# Mutating a minibinder against MntR

The target is the transcriptional regulator MntR.

Target sequence: MLTYSEENYLKTIFHLSQGEEDGISTNAIAARIETKASSVTDMIKKLNEKKLVTYQKYQGVRLTPEGLLAAKMIVRKHRLWEVFLVDKLGFSWDEVHDVAEELEHIKSEKLINKLEAYLGYPTEDPHGDPIPNAKGEIKQIKKKLLAETKIQQAVICVGVKDSSAEFLQYLDKQKIALGSEIVILEIEPFDQSFLIEINGTKITITKKIANNLFVQLK

Starting binder: QSERRRRRRRRRRRRREIEEEFKKQRELFFKLRKIARKNGGMSEEEQEFFDDMEREVELEFEREMRQQ

Structure prediction before any mutation:
Amino acid sequence: MLTYSEENYLKTIFHLSQGEEDGISTNAIAARIETKASSVTDMIKKLNEKKLVTYQKYQGVRLTPEGLLAAKMIVRKHRLWEVFLVDKLGFSWDEVHDVAEELEHIKSEKLINKLEAYLGYPTEDPHGDPIPNAKGEIKQIKKKLLAETKIQQAVICVGVKDSSAEFLQYLDKQKIALGSEIVILEIEPFDQSFLIEINGTKITITKKIANNLFVQLK
Amino acid sequence: QSERRRRRRRRRRRRREIEEEFKKQRELFFKLRKIARKNGGMSEEEQEFFDDMEREVELEFEREMRQQ
């Protein structure tokens, strides 16, 4: 049985490991969790004793197959709760993270399976991130950043790379949402800004913003 | 005796941790149910879902405490 702290560590190691072939340093874990290195070392020892991680000097921390599955189940719970908060309780997509962080530690598998069924088995959360199923399987969907698409190519916004409250609030102000149709009309040579058409309106967005919107071809 | 005392302290700490964790879960569900009511009331299906959630939280609490 995992404690709240053990679950937070597994999820943190999972997220830090995305796109990394090497093990994760204990310093990286300490920084993300905002705790002392000695506390991280003690927790890694506990998780290693439970066979959820491996730790080798100079190779860092890695999830075992069992640790990876456990982390995916925590992520599944987090993302199912986000869908619930938006779809059933009317939360906006910038309000859900901290509440879902509290809810992800609910351990009853029966409750989470009932939640999943109640939501209609969603495969993506309100930010467009994939939701692992009960077996830990993640549907791979090919998507690009808006900045990687060609001029005049019609695309649909399917997710965000940056899900910070500040970025999501900016998108709301610009009326950019999942499902928005976007066409890049021009890329300004001077500052690399993007003139786009969205919802029948022409607006200019920065390259930074275009690098944080996931899209699919229409 | 030292080992027995250390084990007893560890068990008491773990029981308090479980109690605190489940208190937070109950408070969260209470808040979420209040929000659902404010959004125009709750359907029978929504009420059943919240009742099931609270039941599962209490069953899990009893299970965790029994294991200590």

All structures and binding outcomes here are computed predictions, with no experimental measurements behind them.

## Round 1: Phe49Leu

Owing to Phe49Leu, the predicted complex weakened. On the binder's second helix, Phe49 had rested against the target's Phe84, Leu115 and Tyr118. Leucine kept the aromatic neighbors but lost Leu115, suggesting that this hydrophobic patch needs a longer reach. The starting sequence remained the working design.

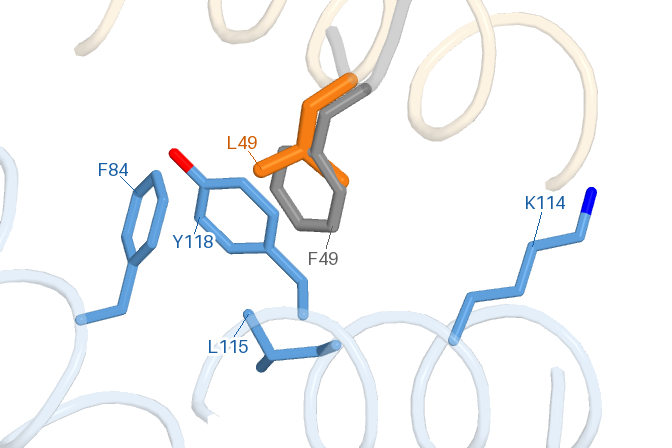
Phe49Leu (old side chain gray, new orange) beside target residues Phe84, Lys114, Leu115 and Tyr118 (blue). In every panel, a dashed line is a polar contact in that particular model; the text goes by what most predictions agree on, which may be fewer bonds.

## Round 2: Ile35Val

With Ile35Val, predicted binding was essentially unaffected. Ile35, on the binder's first helix, had leaned on the target's Phe91, while the shorter valine only grazed Phe91 and Leu89. Close packing here seemed dispensable, but isoleucine stayed.

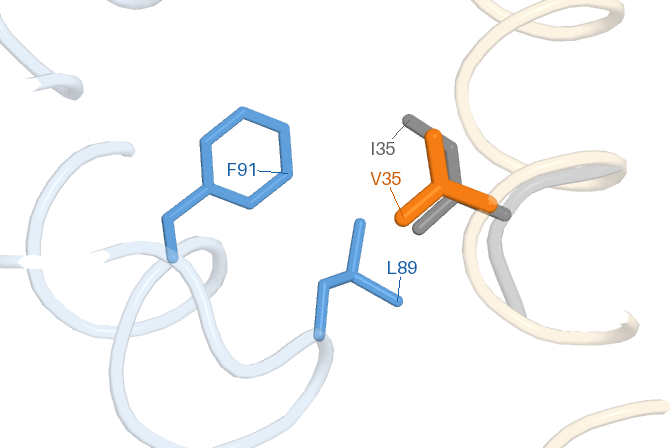
Ile35Val with target residues Leu89 and Phe91.

## Round 3: Glu21Leu/Glu48Arg/Phe49Met

When Glu21Leu/Glu48Arg/Phe49Met was introduced, predicted binding stayed about the same. Leu21 met the target's Tyr4 as glutamate had, and position 48 still had no lasting partner. Met49 gave up the target's Phe84 but reached Lys114, Leu115 and Tyr118, while the binder's Met53 picked up Phe84. Methionine's length may have let it stand in for the ring, though it was not tested alone. The set was not kept.

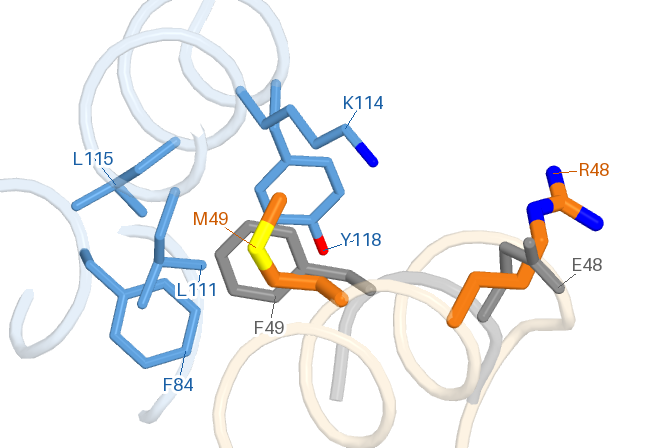
Phe49Met and Glu48Arg near target residues Phe84, Lys114, Leu115 and Tyr118.

## Round 4: Phe29Tyr/Phe50Lys/Glu60Leu

The predicted effect of Phe29Tyr/Phe50Lys/Glu60Leu on binding was strongly negative, and the set was dropped. Phe29 had contacted the target's Trp81 and Ile106, Phe50 its Phe84, and Glu60 its Lys107. The mutant could not be placed reliably on the target. Adding a hydroxyl and a charge against hydrophobic surface may have been costly, but no single mutation can be blamed.

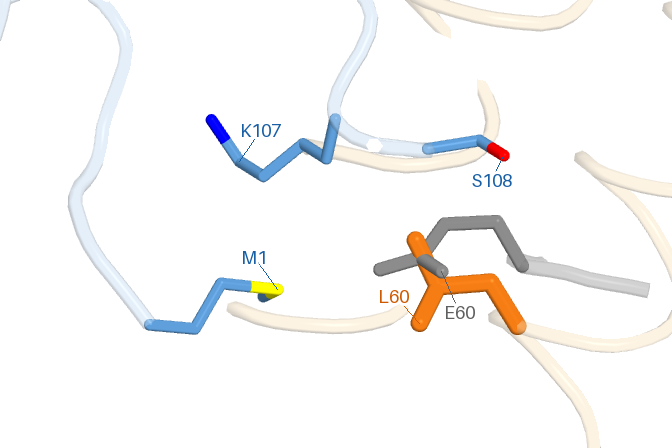
Glu60Leu with target residues Met1, Lys107 and Ser108.

## Round 5: Phe29Val/Phe49Tyr/Asp52Asn

In this binder, Phe29Val/Phe49Tyr/Asp52Asn sharply reduced predicted binding. Val29 lost the target's Trp81 and only brushed Ile106, and neutral Asn52 gave up the salt bridge to its Lys114. Tyr49 preserved the old ring's contacts, while the binder's Phe50 shifted from the target's Phe84 to Leu89. Lost bulk at position 29 was a plausible, unproven cause. The set was discarded.

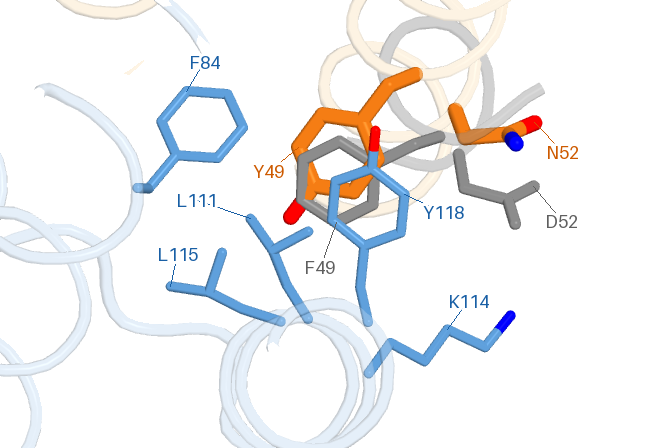
Phe49Tyr and Asp52Asn near target residues Phe84, Lys114, Leu115 and Tyr118.

## Round 6: Phe49Ala

Owing to Phe49Ala, the modelled complex weakened. Alanine's methyl group reached the target's Tyr118 but neither Phe84 nor Leu115. As with leucine, the patch was probably left underfilled, and phenylalanine stayed.

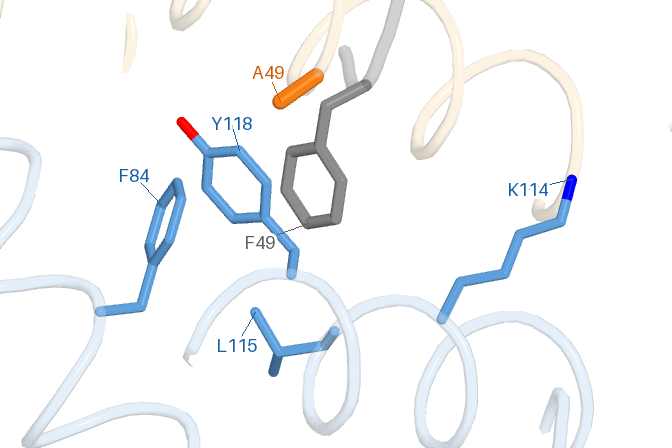
Phe49Ala with target residues Phe84, Lys114, Leu115 and Tyr118.

## Round 7: Glu56Arg

With Glu56Arg, predicted binding suffered. On the binder's second helix, Glu56 had formed a hydrogen bond to the target's Ser108 and a salt bridge with Lys110. Arginine still lay along Leu111, but lost those bonds and brought positive charge close to Lys110 and Lys114. Repulsion likely contributed, and glutamate was retained.

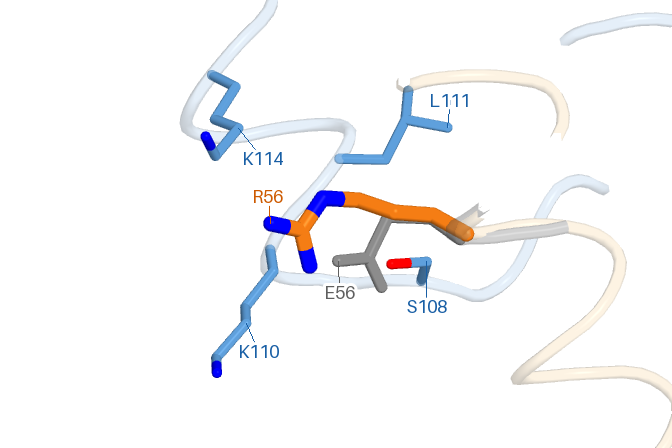
Glu56Arg with target residues Ser108, Lys110, Leu111 and Lys114.

## Round 8: Leu32Glu/Phe49Leu/Asp52Val

When Leu32Glu/Phe49Leu/Asp52Val was introduced, predicted binding weakened greatly, and no dependable bound structure emerged. Glutamate replaced a first-helix leucine that had nestled against the target's Leu89 and Leu103, while valine removed the charge paired with its Lys114. Phe49Leu alone had cost less, so the other mutations probably added to the damage. None was kept.

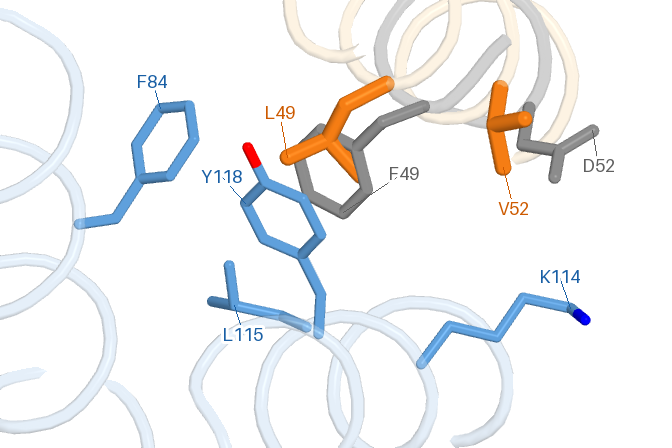
Phe49Leu and Asp52Val near target residues Phe84, Lys114, Leu115 and Tyr118.

## Round 9: Val57Leu

The predicted effect of Val57Leu on binding was positive, and the mutant became the working design. At this second-helix position, both valine and leucine only skimmed the target's Leu111, so the contacts did not explain the gain. Leucine's greater preference for helices may have helped.

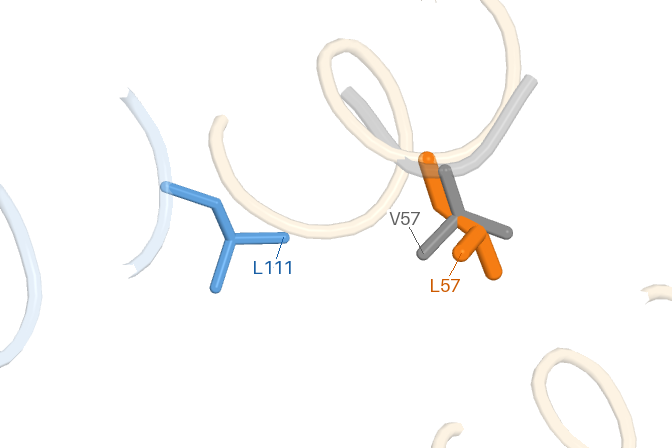
Val57Leu with target residue Leu111.

## Round 10: Leu32Lys

In this binder, Leu32Lys sharply reduced predicted binding. Lysine kept the target's Leu89 but lost Leu103, and the binder's Phe29 came away from the target's Leu111. New contacts from binder positions 56, 57 and 60 did not compensate. The hydrophobic site apparently fitted leucine much better than a flexible, charged chain, and leucine stayed.

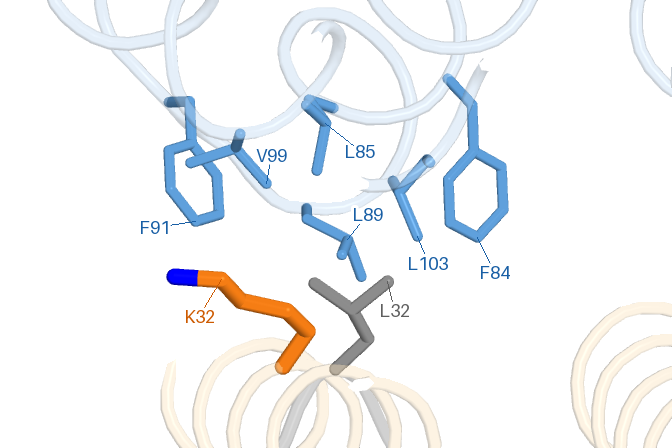
Leu32Lys among target residues Phe84, Leu85, Leu89, Phe91, Val99 and Leu103.

## Round 11: Leu32Ala/Ile35Arg/Glu56Gln

Owing to Leu32Ala/Ile35Arg/Glu56Gln, the predicted complex weakened greatly. Ala32 lost the target's Leu103 and scarcely reached Leu89 or Phe91, though Arg35 maintained contact with Phe91. Gln56 kept the target's Leu111 but lost the Lys110 salt bridge. The binder's Asn39 also lost its hydrogen bond to the target's Leu89 backbone. The causes could not be separated, and the set was dropped.

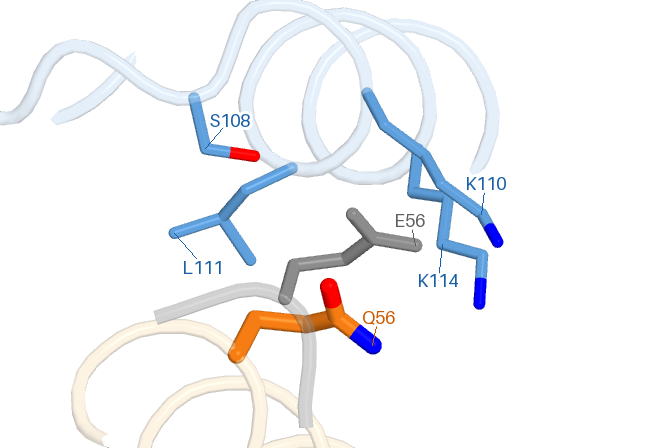
Glu56Gln with target residues Ser108, Lys110, Leu111 and Lys114.

## Round 12: Lys24Arg/Leu28Ile/Glu64Gln

With Lys24Arg/Leu28Ile/Glu64Gln, predicted binding improved, and all three entered the working design. On the first helix, Lys24 had lacked a stable partner, whereas Arg24 formed a salt bridge with the target's Glu102. Ile28 kept leucine's contacts with Glu102 and Leu103, and Gln64, on the second helix, settled more closely against the target's Met1.

Elsewhere, the binder's Leu32 traded the target's Leu103 for Leu85 and Phe91, Leu57 reached its Ile106, and Asp52 lost the bridge to its Lys114. Arginine's longer reach may have helped, but the credit belonged to the set.

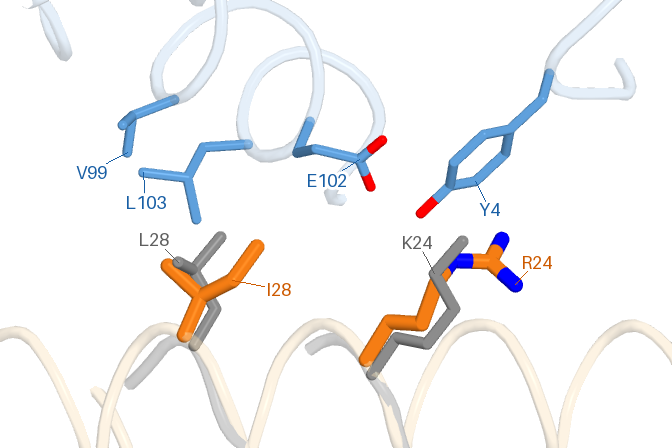
Leu28Ile and Lys24Arg with target residues Tyr4, Val99, Glu102 and Leu103.

## Round 13: Leu32Ile

When Leu32Ile was introduced, predicted binding weakened greatly. Isoleucine kept the target's Leu85 but exchanged Leu89 and Phe91 for Val99 and Leu103. The binder's Arg24 salt bridge and the hydrogen bonds from Gln25 and Asn39 disappeared, although Asp52 regained its bridge. Branching nearer the backbone may have shifted the first helix, suggesting that this site demands shape as well as hydrophobicity. Leucine stayed.

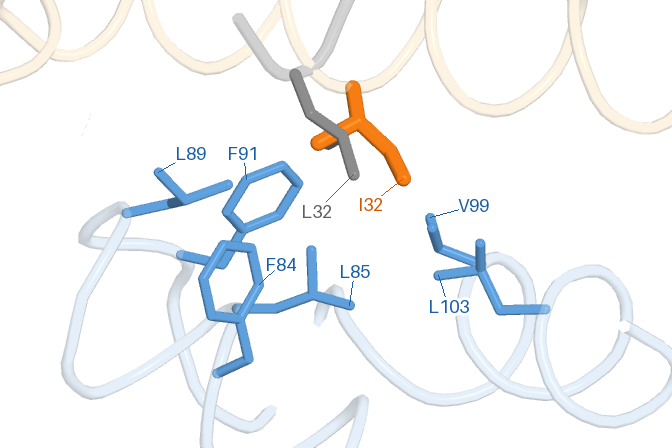
Leu32Ile among target residues Phe84, Leu85, Leu89, Phe91, Val99 and Leu103.

## Round 14: Glu45Asp

The predicted effect of Glu45Asp on binding was neutral. Glu45, early in the binder's second helix, had rested on the target's Tyr118, which the shorter aspartate only grazed. That contact seemed to matter little, and the working design was unchanged.

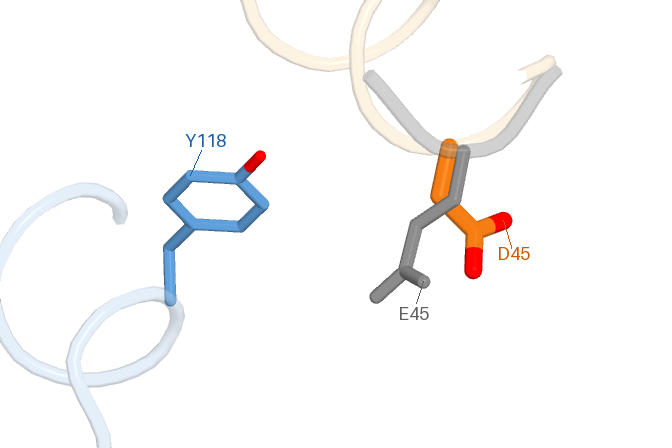
Glu45Asp with target residue Tyr118.

## Round 15: Arg10Glu

In this binder, Arg10Glu did not appreciably alter predicted binding. Neither side chain at this first-helix position made lasting contact with the target, which probably explains why reversing the charge was tolerated. Arginine stayed.

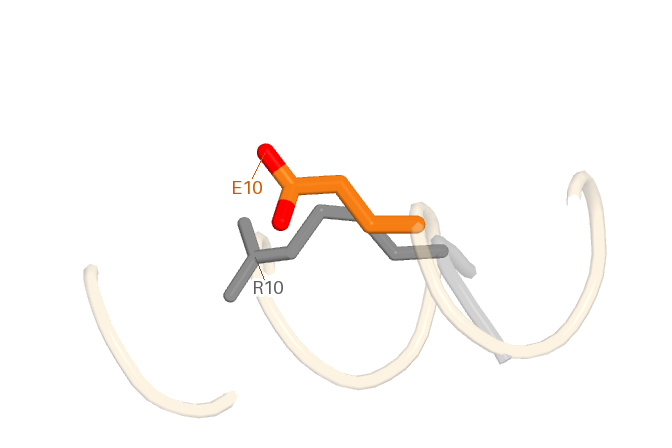
Arg10Glu, with no target residue close enough to be drawn.

## Round 16: Gln25His/Gly41Arg/Glu45Ala

After Gln25His/Gly41Arg/Glu45Ala, the predicted complex held about as well as before. His25 swapped a hydrogen bond to the target's Tyr4 for bonds to Glu102, while keeping Ile106. In the binder's loop, Arg41 reached the target's Asp87 backbone and Leu89, where glycine had had no regular partner. Ala45 nearly lost the target's Tyr118, and Glu21 left its Tyr4. Gains and losses may have cancelled, and the set was not adopted.

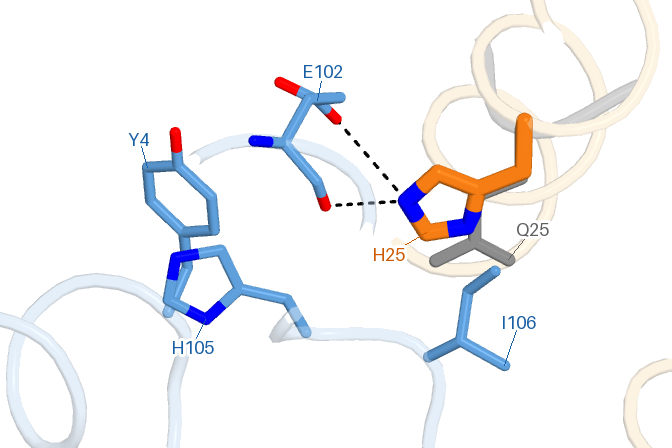
Gln25His with target residues Tyr4, Glu102, His105 and Ile106.

## The final design

The best design carried Lys24Arg/Leu28Ile/Val57Leu/Glu64Gln. It was predicted to bind far better than the starting sequence, with a confidently modelled interface.

Final binder: QSERRRRRRRRRRRRREIEEEFKRQREIFFKLRKIARKNGGMSEEEQEFFDDMERELELEFERQMRQQ

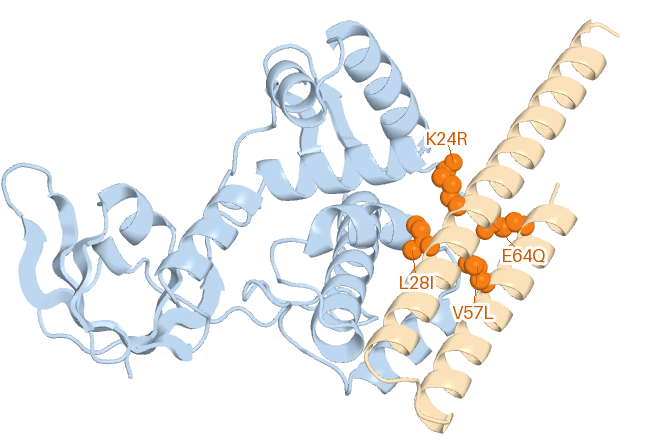
The final complex, with the target pale blue, the binder pale orange and side chains that differ from the start as orange spheres.

## What MntR wants from a binder

The predictions favor a closely fitted hydrophobic core. They prefer leucine at binder position 32, against the target's Leu85, Leu89 and Phe91, and a large side chain such as phenylalanine at 49, spanning its Phe84, Leu115 and Tyr118. Phe29, against the target's Trp81 and Ile106, and Phe50, against its Phe84, also look worth keeping, though they were changed only in combinations.

Around that core, the predictions favor glutamate at binder position 56, facing the target's Lys110 and Lys114, and leucine at 57. They also favor Arg24, paired with the target's Glu102, together with Ile28 and Gln64. Binder positions 10, 35 and 45 tolerated the single substitutions tried. The changes to avoid, on this computed evidence, are charge or even isoleucine at 32, shorter side chains at 49, and positive charge at 56.